# Design review: a nanobody against mannose-6-phosphate isomerase

The binder covers a surface at the N-terminus of mannose-6-phosphate isomerase from Betaproteobacteria, made up of the chain's opening segment, a short helix, a loop and a strand. Small hydrophobic side chains lie among polar and charged ones.

Target sequence: MNSVNLSAVLSSVSEPWQPATVARFNGNEVMVAKAMGSYAWHKHEDTDDFFLVLKGNITIEMRDRSVSLGAGEIFVVPRGVEHRPVATEEAHFILIEPPGTAKDGTTLV

Starting nanobody: QVQLVESGGGLVQAGGSLRLSCAASGRTFSLKTMGWFRRAPGKEREFVATIFLKSGGTFYTDSVKGRFTISRDHAKNTVSLQMNSLRPEDTAVYYCAAGEGWYSFLFDDSYDYWGQGTRVTVSA

All structures and binding effects here are computed rather than measured, and they may be mistaken. Numbering runs sequentially along each chain and follows no antibody scheme. Target residues are marked as such; the rest are the binder's.

At the start, Phe52, Ser55 and Phe59 of CDR2 face the target's helix, while framework residues Thr61 and Asp62 hydrogen-bond to the opening segment. CDR3 extends across the helix, loop and strand.

1. Lys54 to Glu in CDR2 and Ser110 to Glu in CDR3 together raise predicted affinity. Lys54 only grazes target Ser14, whereas Glu54 hydrogen-bonds to it. Ser110 has no lasting partner, but the longer, acidic Glu110 forms a hydrogen bond with target Thr21 and a salt bridge with target Arg24. These gains seem to outweigh its closeness to the like-charged target Glu29 and the loss of Tyr103's backbone hydrogen bonds to target Thr21. Neither mutation can be credited alone, and both are carried forward.

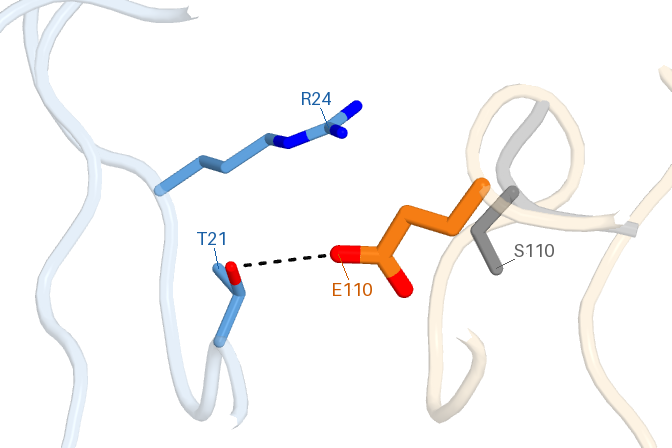
Ser110 to Glu beside target Thr21 and Arg24, with the old side chain in gray, the new one in orange and target residues in blue. In every panel, a dashed line is a polar contact in that particular model; the description keeps to bonds found in a majority of the models.

2. With Ser55 to Thr in CDR2, predicted affinity rises. Both side chains rest against target Ser12 at the end of the helix, but the hydrogen bond shifts to that residue's backbone, and Phe59 now lies against it too. Threonine keeps the hydroxyl and adds a methyl group, which may steady its orientation. Thr55 is kept.

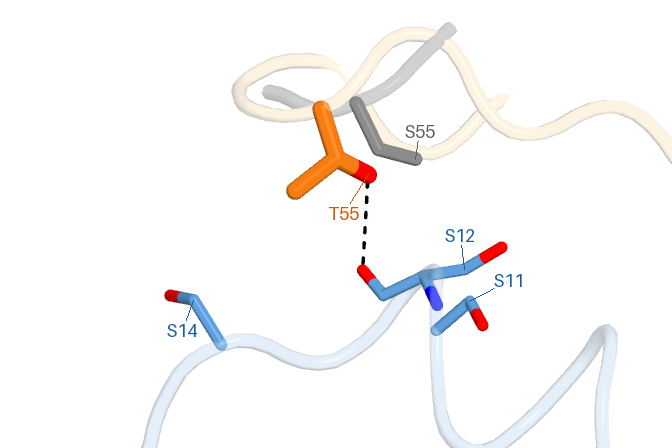
Ser55 to Thr, with target Ser11, Ser12 and Ser14.

3. Phe59 to Val in CDR2 makes predicted affinity fall sharply. The phenyl ring covers target Ala8, Val9 and Ser12 along one face of the helix. Valine may be too short to do the same, although the variant cannot be placed reliably on the target, so its contacts are unknown.

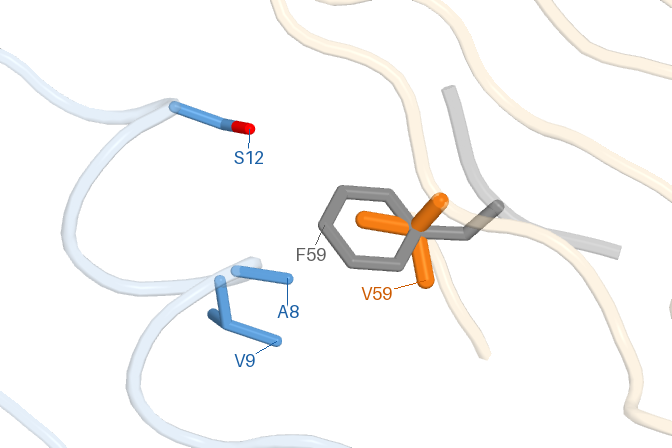
Phe59 to Val, with target Ala8, Val9 and Ser12.

4. Phe52 to Thr in CDR2 brings a large fall in predicted affinity. Phe52 sits against target Ser12 and Val13, where the helix gives way to the loop, while threonine only brushes target Ser12. The small, polar side chain probably leaves this junction poorly covered.

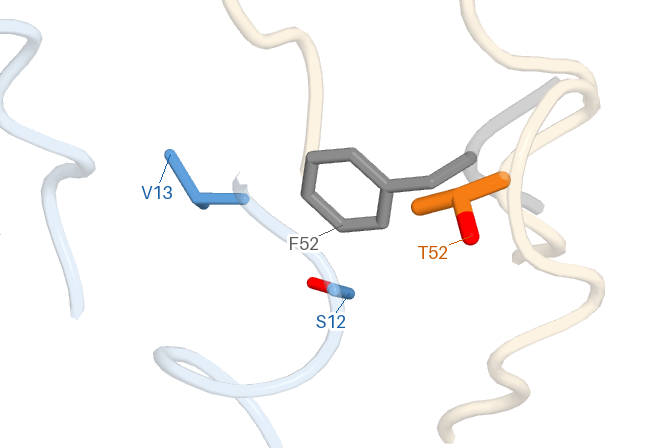
Phe52 to Thr, with target Ser12 and Val13.

5. Glu54 to Trp is paired with Tyr103 to Trp in CDR3, and predicted affinity falls. Glu54, only lightly in contact with target Ser14 at this stage, gives way to a residue with no stable partner. Tyr103 grazes target Pro19, and Trp103 merely skims target Gln18, Pro19 and Lys103. The added bulk appears to bring no close fit, though the cost cannot be divided between the mutations.

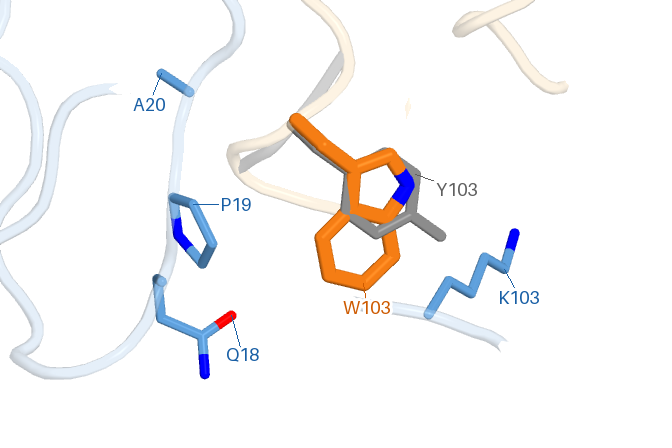
Tyr103 to Trp, with target Gln18, Pro19, Ala20 and Lys103.

6. After Phe52 to His, predicted affinity falls steeply. Histidine does not maintain the contacts with target Ser12 and Val13, and Thr55 and Phe59 also let go of target Ser12. New CDR3 contacts with target Val4, Pro19 and Val22 evidently do not compensate. A smaller, more polar ring seems a poor substitute for the phenyl group.

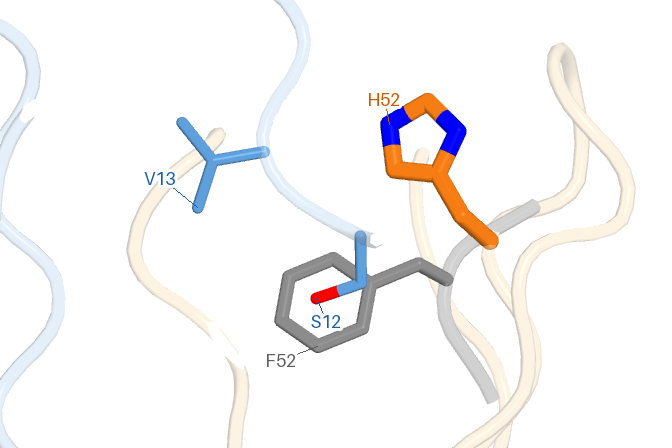
Phe52 to His, with target Ser12 and Val13.

7. Thr55 to Asn lowers predicted affinity. Like threonine, asparagine lies against target Ser12 and hydrogen-bonds to its backbone, and it also bonds to the backbone of target Ser11. The contacts do not explain the fall, a reminder that an added hydrogen bond need not be a net gain.

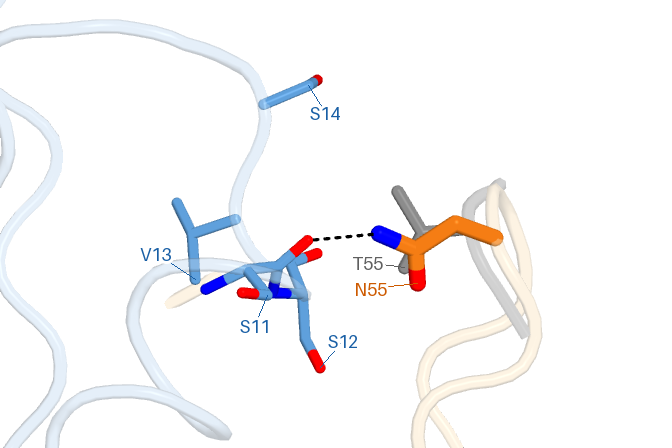
Thr55 to Asn, with target Ser11, Ser12, Val13 and Ser14.

8. When Thr55 to Gly is combined with Leu106 to Ile in CDR3, predicted affinity falls a long way. Glycine gives up both the hydrogen bond and the packing at target Ser12, while isoleucine keeps leucine's contact with target Val22. The loss at position 55 is the more visible explanation, but a cost from isoleucine's different branching cannot be excluded.

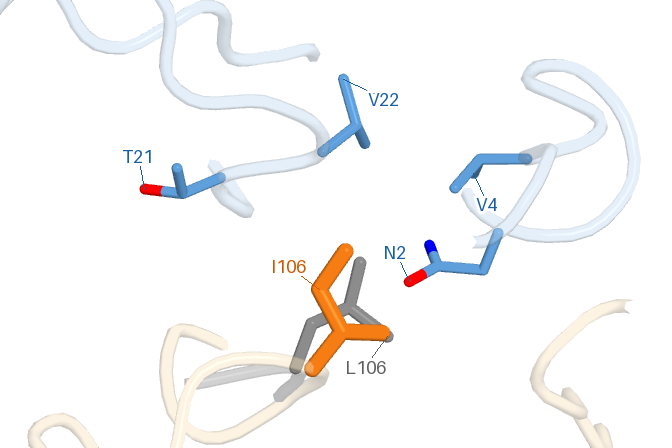
Leu106 to Ile, with target Asn2, Val4, Thr21 and Val22.

9. Trp102 to Gly in CDR3 produces a large rise in predicted affinity. Tryptophan lies against target Val13, Glu15 and Gln18, whereas glycine hardly reaches target Gln18. The gains come elsewhere: Lys32 of CDR1 forms a salt bridge with target Glu15, and Tyr103 hydrogen-bonds to the backbone of target Ser14 and Glu15. Removing the bulky ring, perhaps helped by glycine's flexibility, seems to let better-suited partners reach the target's loop. Gly102 joins Glu54, Thr55 and Glu110 in the best design so far.

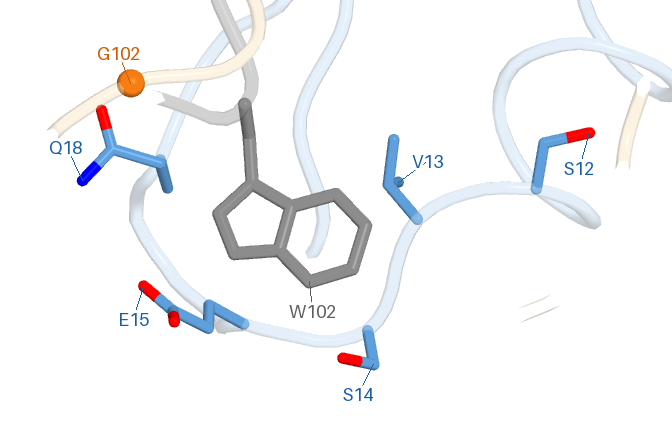
Trp102 to Gly, with target Ser12, Val13, Ser14, Glu15 and Gln18.

10. Gly57 to Pro in CDR2, together with Phe105 to Met in CDR3, sends predicted affinity far down. Position 57 stays at the fringe of the helix, and methionine keeps phenylalanine's contacts with target Val9 and Val22. However, Lys32, Phe52 and Glu54 lose their links to target Glu15, Val13 and Ser14, respectively. Proline's restricted backbone may distort CDR2, but this trial isolates neither mutation.

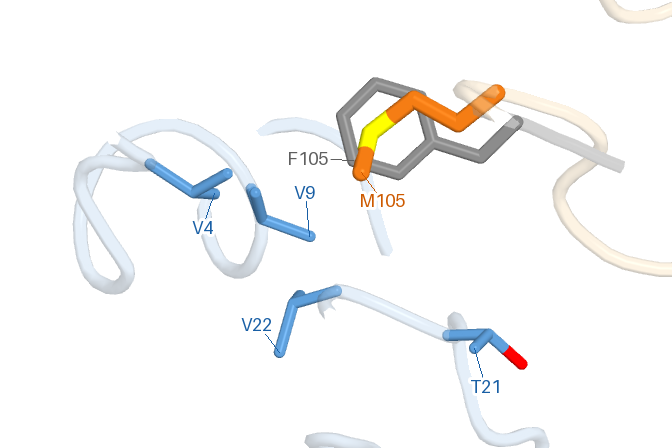
Phe105 to Met, with target Val4, Val9, Thr21 and Val22.

11. With Phe107 to Ser in CDR3, predicted affinity falls sharply. The ring lies along the strand over target Thr21, Ala23 and Arg24, while serine offers only a hydrogen bond to target Arg24. Phe52 also loses touch with target Val13. A small polar group apparently cannot replace broad nonpolar cover of the strand.

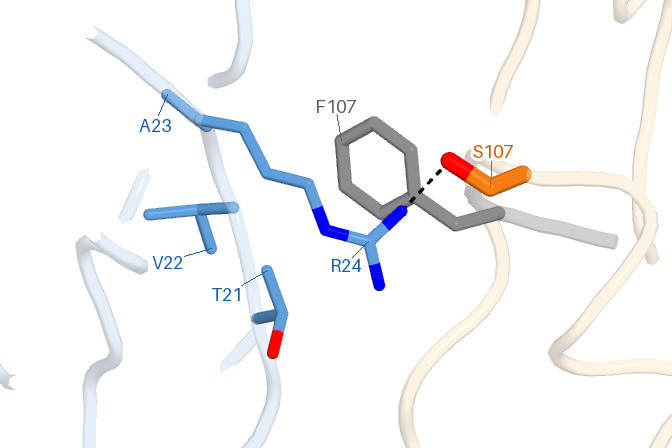
Phe107 to Ser, with target Thr21, Val22, Ala23 and Arg24.

12. Phe107 to Asp causes a large fall in predicted affinity. An acid might seem a natural partner for target Arg24, but no dependable bound arrangement emerges. As with serine, losing the ring's contact with the strand is a likely cause, and an extra negative charge near Asp109 and Glu110 could add to the cost.

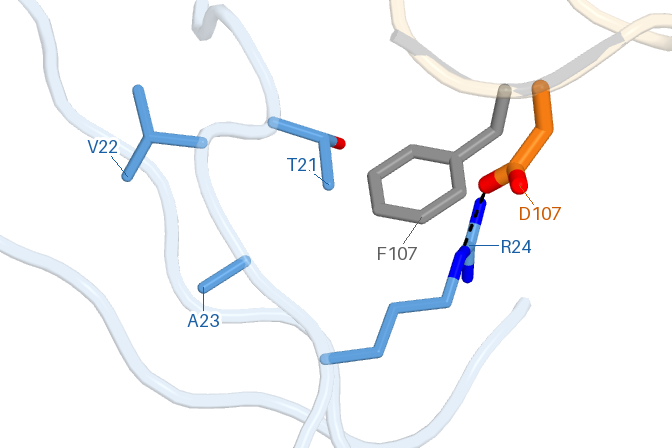
Phe107 to Asp, with target Thr21, Val22, Ala23 and Arg24.

13. Phe59 to Ile leaves predicted affinity essentially unchanged. Isoleucine retains contact with target Ala8 and Val9 but not target Ser12, while Phe105 picks up target Ala20 and Thr21. Set beside valine in trial 3, this suggests that the position needs enough hydrophobic bulk, which need not be aromatic. The best design so far keeps Phe59.

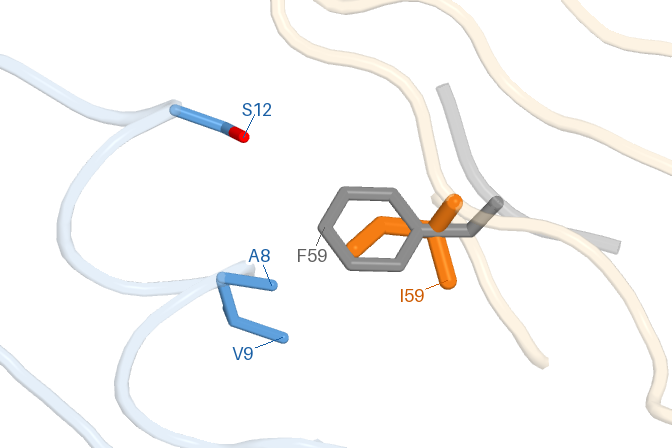
Phe59 to Ile, with target Ala8, Val9 and Ser12.

14. Tyr103 to Trp, now alone and alongside Gly102, lowers predicted affinity. Tyrosine nestles among target Val13, Glu15, Gln18 and Ala20 and hydrogen-bonds to the loop's backbone. Tryptophan rests on target Gln18 and Pro19 without those bonds, and Phe105 parts from target Val22. The larger ring, which lacks a hydroxyl, probably cannot take up the same position.

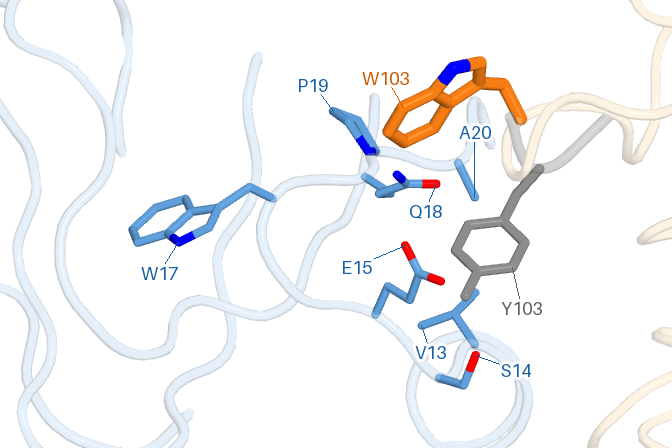
Tyr103 to Trp, with target Val13, Ser14, Glu15, Trp17, Gln18, Pro19 and Ala20.

15. On changing Phe105 to Tyr, predicted affinity falls. Phenylalanine bridges target Val9 in the helix and target Val22 in the strand, but tyrosine keeps only the helix contact. Its hydroxyl is plausibly unwelcome between side chains that offer no hydrogen-bond partner.

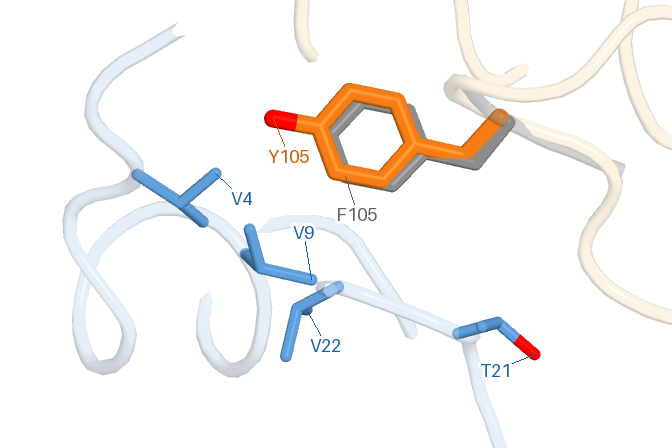
Phe105 to Tyr, with target Val4, Val9, Thr21 and Val22.

16. Gly57 to Gln lowers predicted affinity greatly. Glycine just reaches target Ser12, and glutamine makes only glancing contact with target Ala8, Ser11 and Ser12. Around it, Phe52 loses target Val13, Phe59 loses target Ser12, and Thr55's hydrogen bond moves off the target's backbone. A side chain here may disturb how CDR2 sits on the helix, which would also fit the proline variant in trial 10.

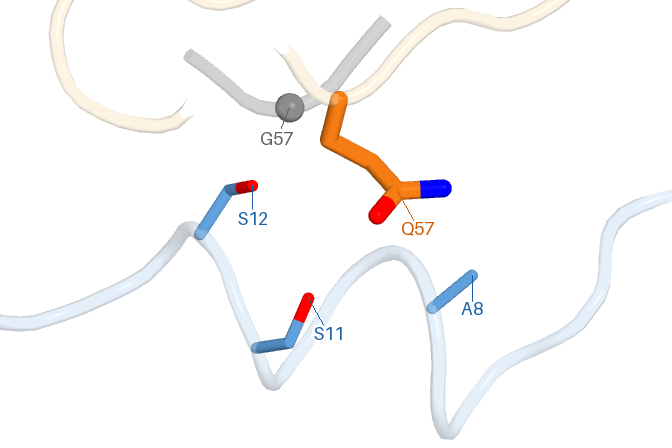
Gly57 to Gln, with target Ala8, Ser11 and Ser12.

17. Phe52 to Leu makes predicted affinity fall steeply. Leucine holds on to target Ser12 but not target Val13, while Tyr103 loses its packing against target Glu15 and Phe105 leaves target Val22. With the threonine and histidine results, this suggests that the site needs the size and flat shape of a phenyl ring as well as its hydrophobicity.

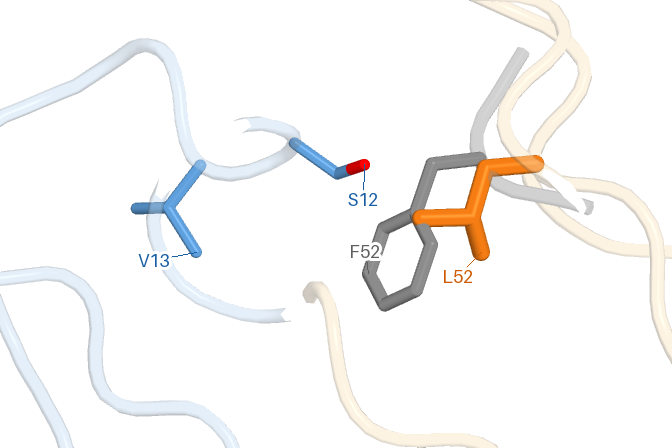
Phe52 to Leu, with target Ser12 and Val13.

18. With Tyr103 to Gln, predicted affinity falls. Tyrosine's packing and hydrogen bonds in the target's loop give way to faint contact with target Pro19 and Lys103. Lys32 loses its salt bridge to target Glu15, and Phe105 its contact with target Val22. Since neither glutamine nor tryptophan matches tyrosine, the loop seems to favor a ring and a hydroxyl together.

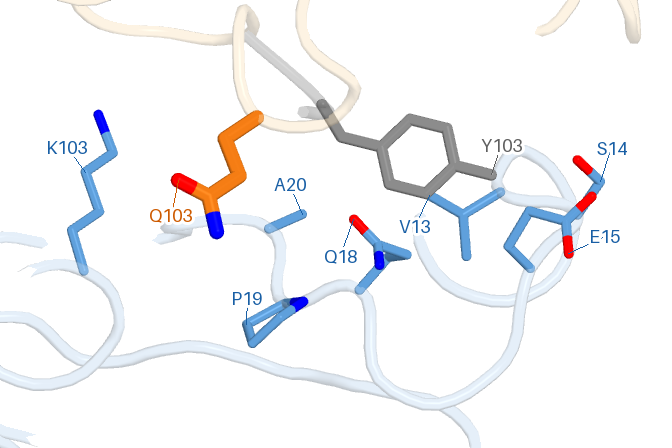
Tyr103 to Gln, with target Val13, Ser14, Glu15, Gln18, Pro19, Ala20 and Lys103.

The best design overall is the one from trial 9, carrying Lys54 to Glu, Ser55 to Thr, Trp102 to Gly and Ser110 to Glu. Its predicted affinity is far above that of the start, and its interface is modelled with confidence.

Final nanobody: QVQLVESGGGLVQAGGSLRLSCAASGRTFSLKTMGWFRRAPGKEREFVATIFLETGGTFYTDSVKGRFTISRDHAKNTVSLQMNSLRPEDTAVYYCAAGEGGYSFLFDDEYDYWGQGTRVTVSA

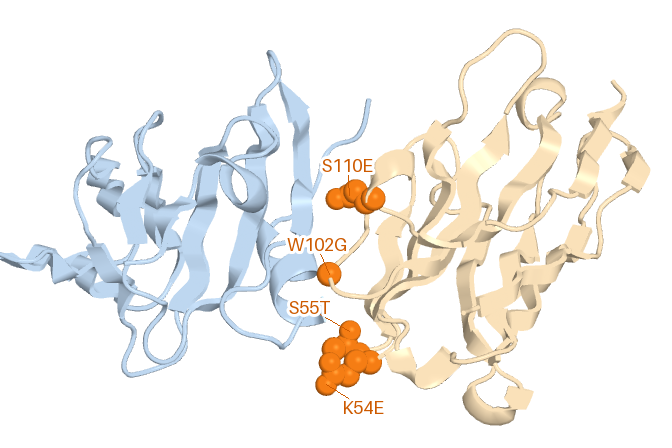
The whole final complex, with the target in pale blue, the binder in pale orange and side chains that differ from the start as orange spheres.

The predictions favor a binder that lays hydrophobic side chains across the target's helix and strand. Phe52 covers target Ser12 and Val13, Phe105 spans target Val9 and Val22, and Phe107 lies along the strand, and no replacement tried matches them. Position 59 needs a sizeable nonpolar group against the helix, with phenylalanine and isoleucine faring about equally.

At the target's loop, they favor Tyr103 with glycine before it, apparently leaving room for the tyrosine to reach the target's backbone and for Lys32 to pair with target Glu15. In CDR2 they favor threonine at 55 and glycine at 57. Glutamates at 54 and 110, which hydrogen-bond to target Ser14 and Thr21 in the final design, are supported only as a pair. Thr61 and Asp62 at the opening segment and Asp109 at target Arg24 supply polar contacts whose importance is untested.

The same predictions argue against small or polar replacements at 52 and 107, valine at 59, a hydroxyl on the ring at 105, a side chain at 57, and tryptophan at 102 or 103.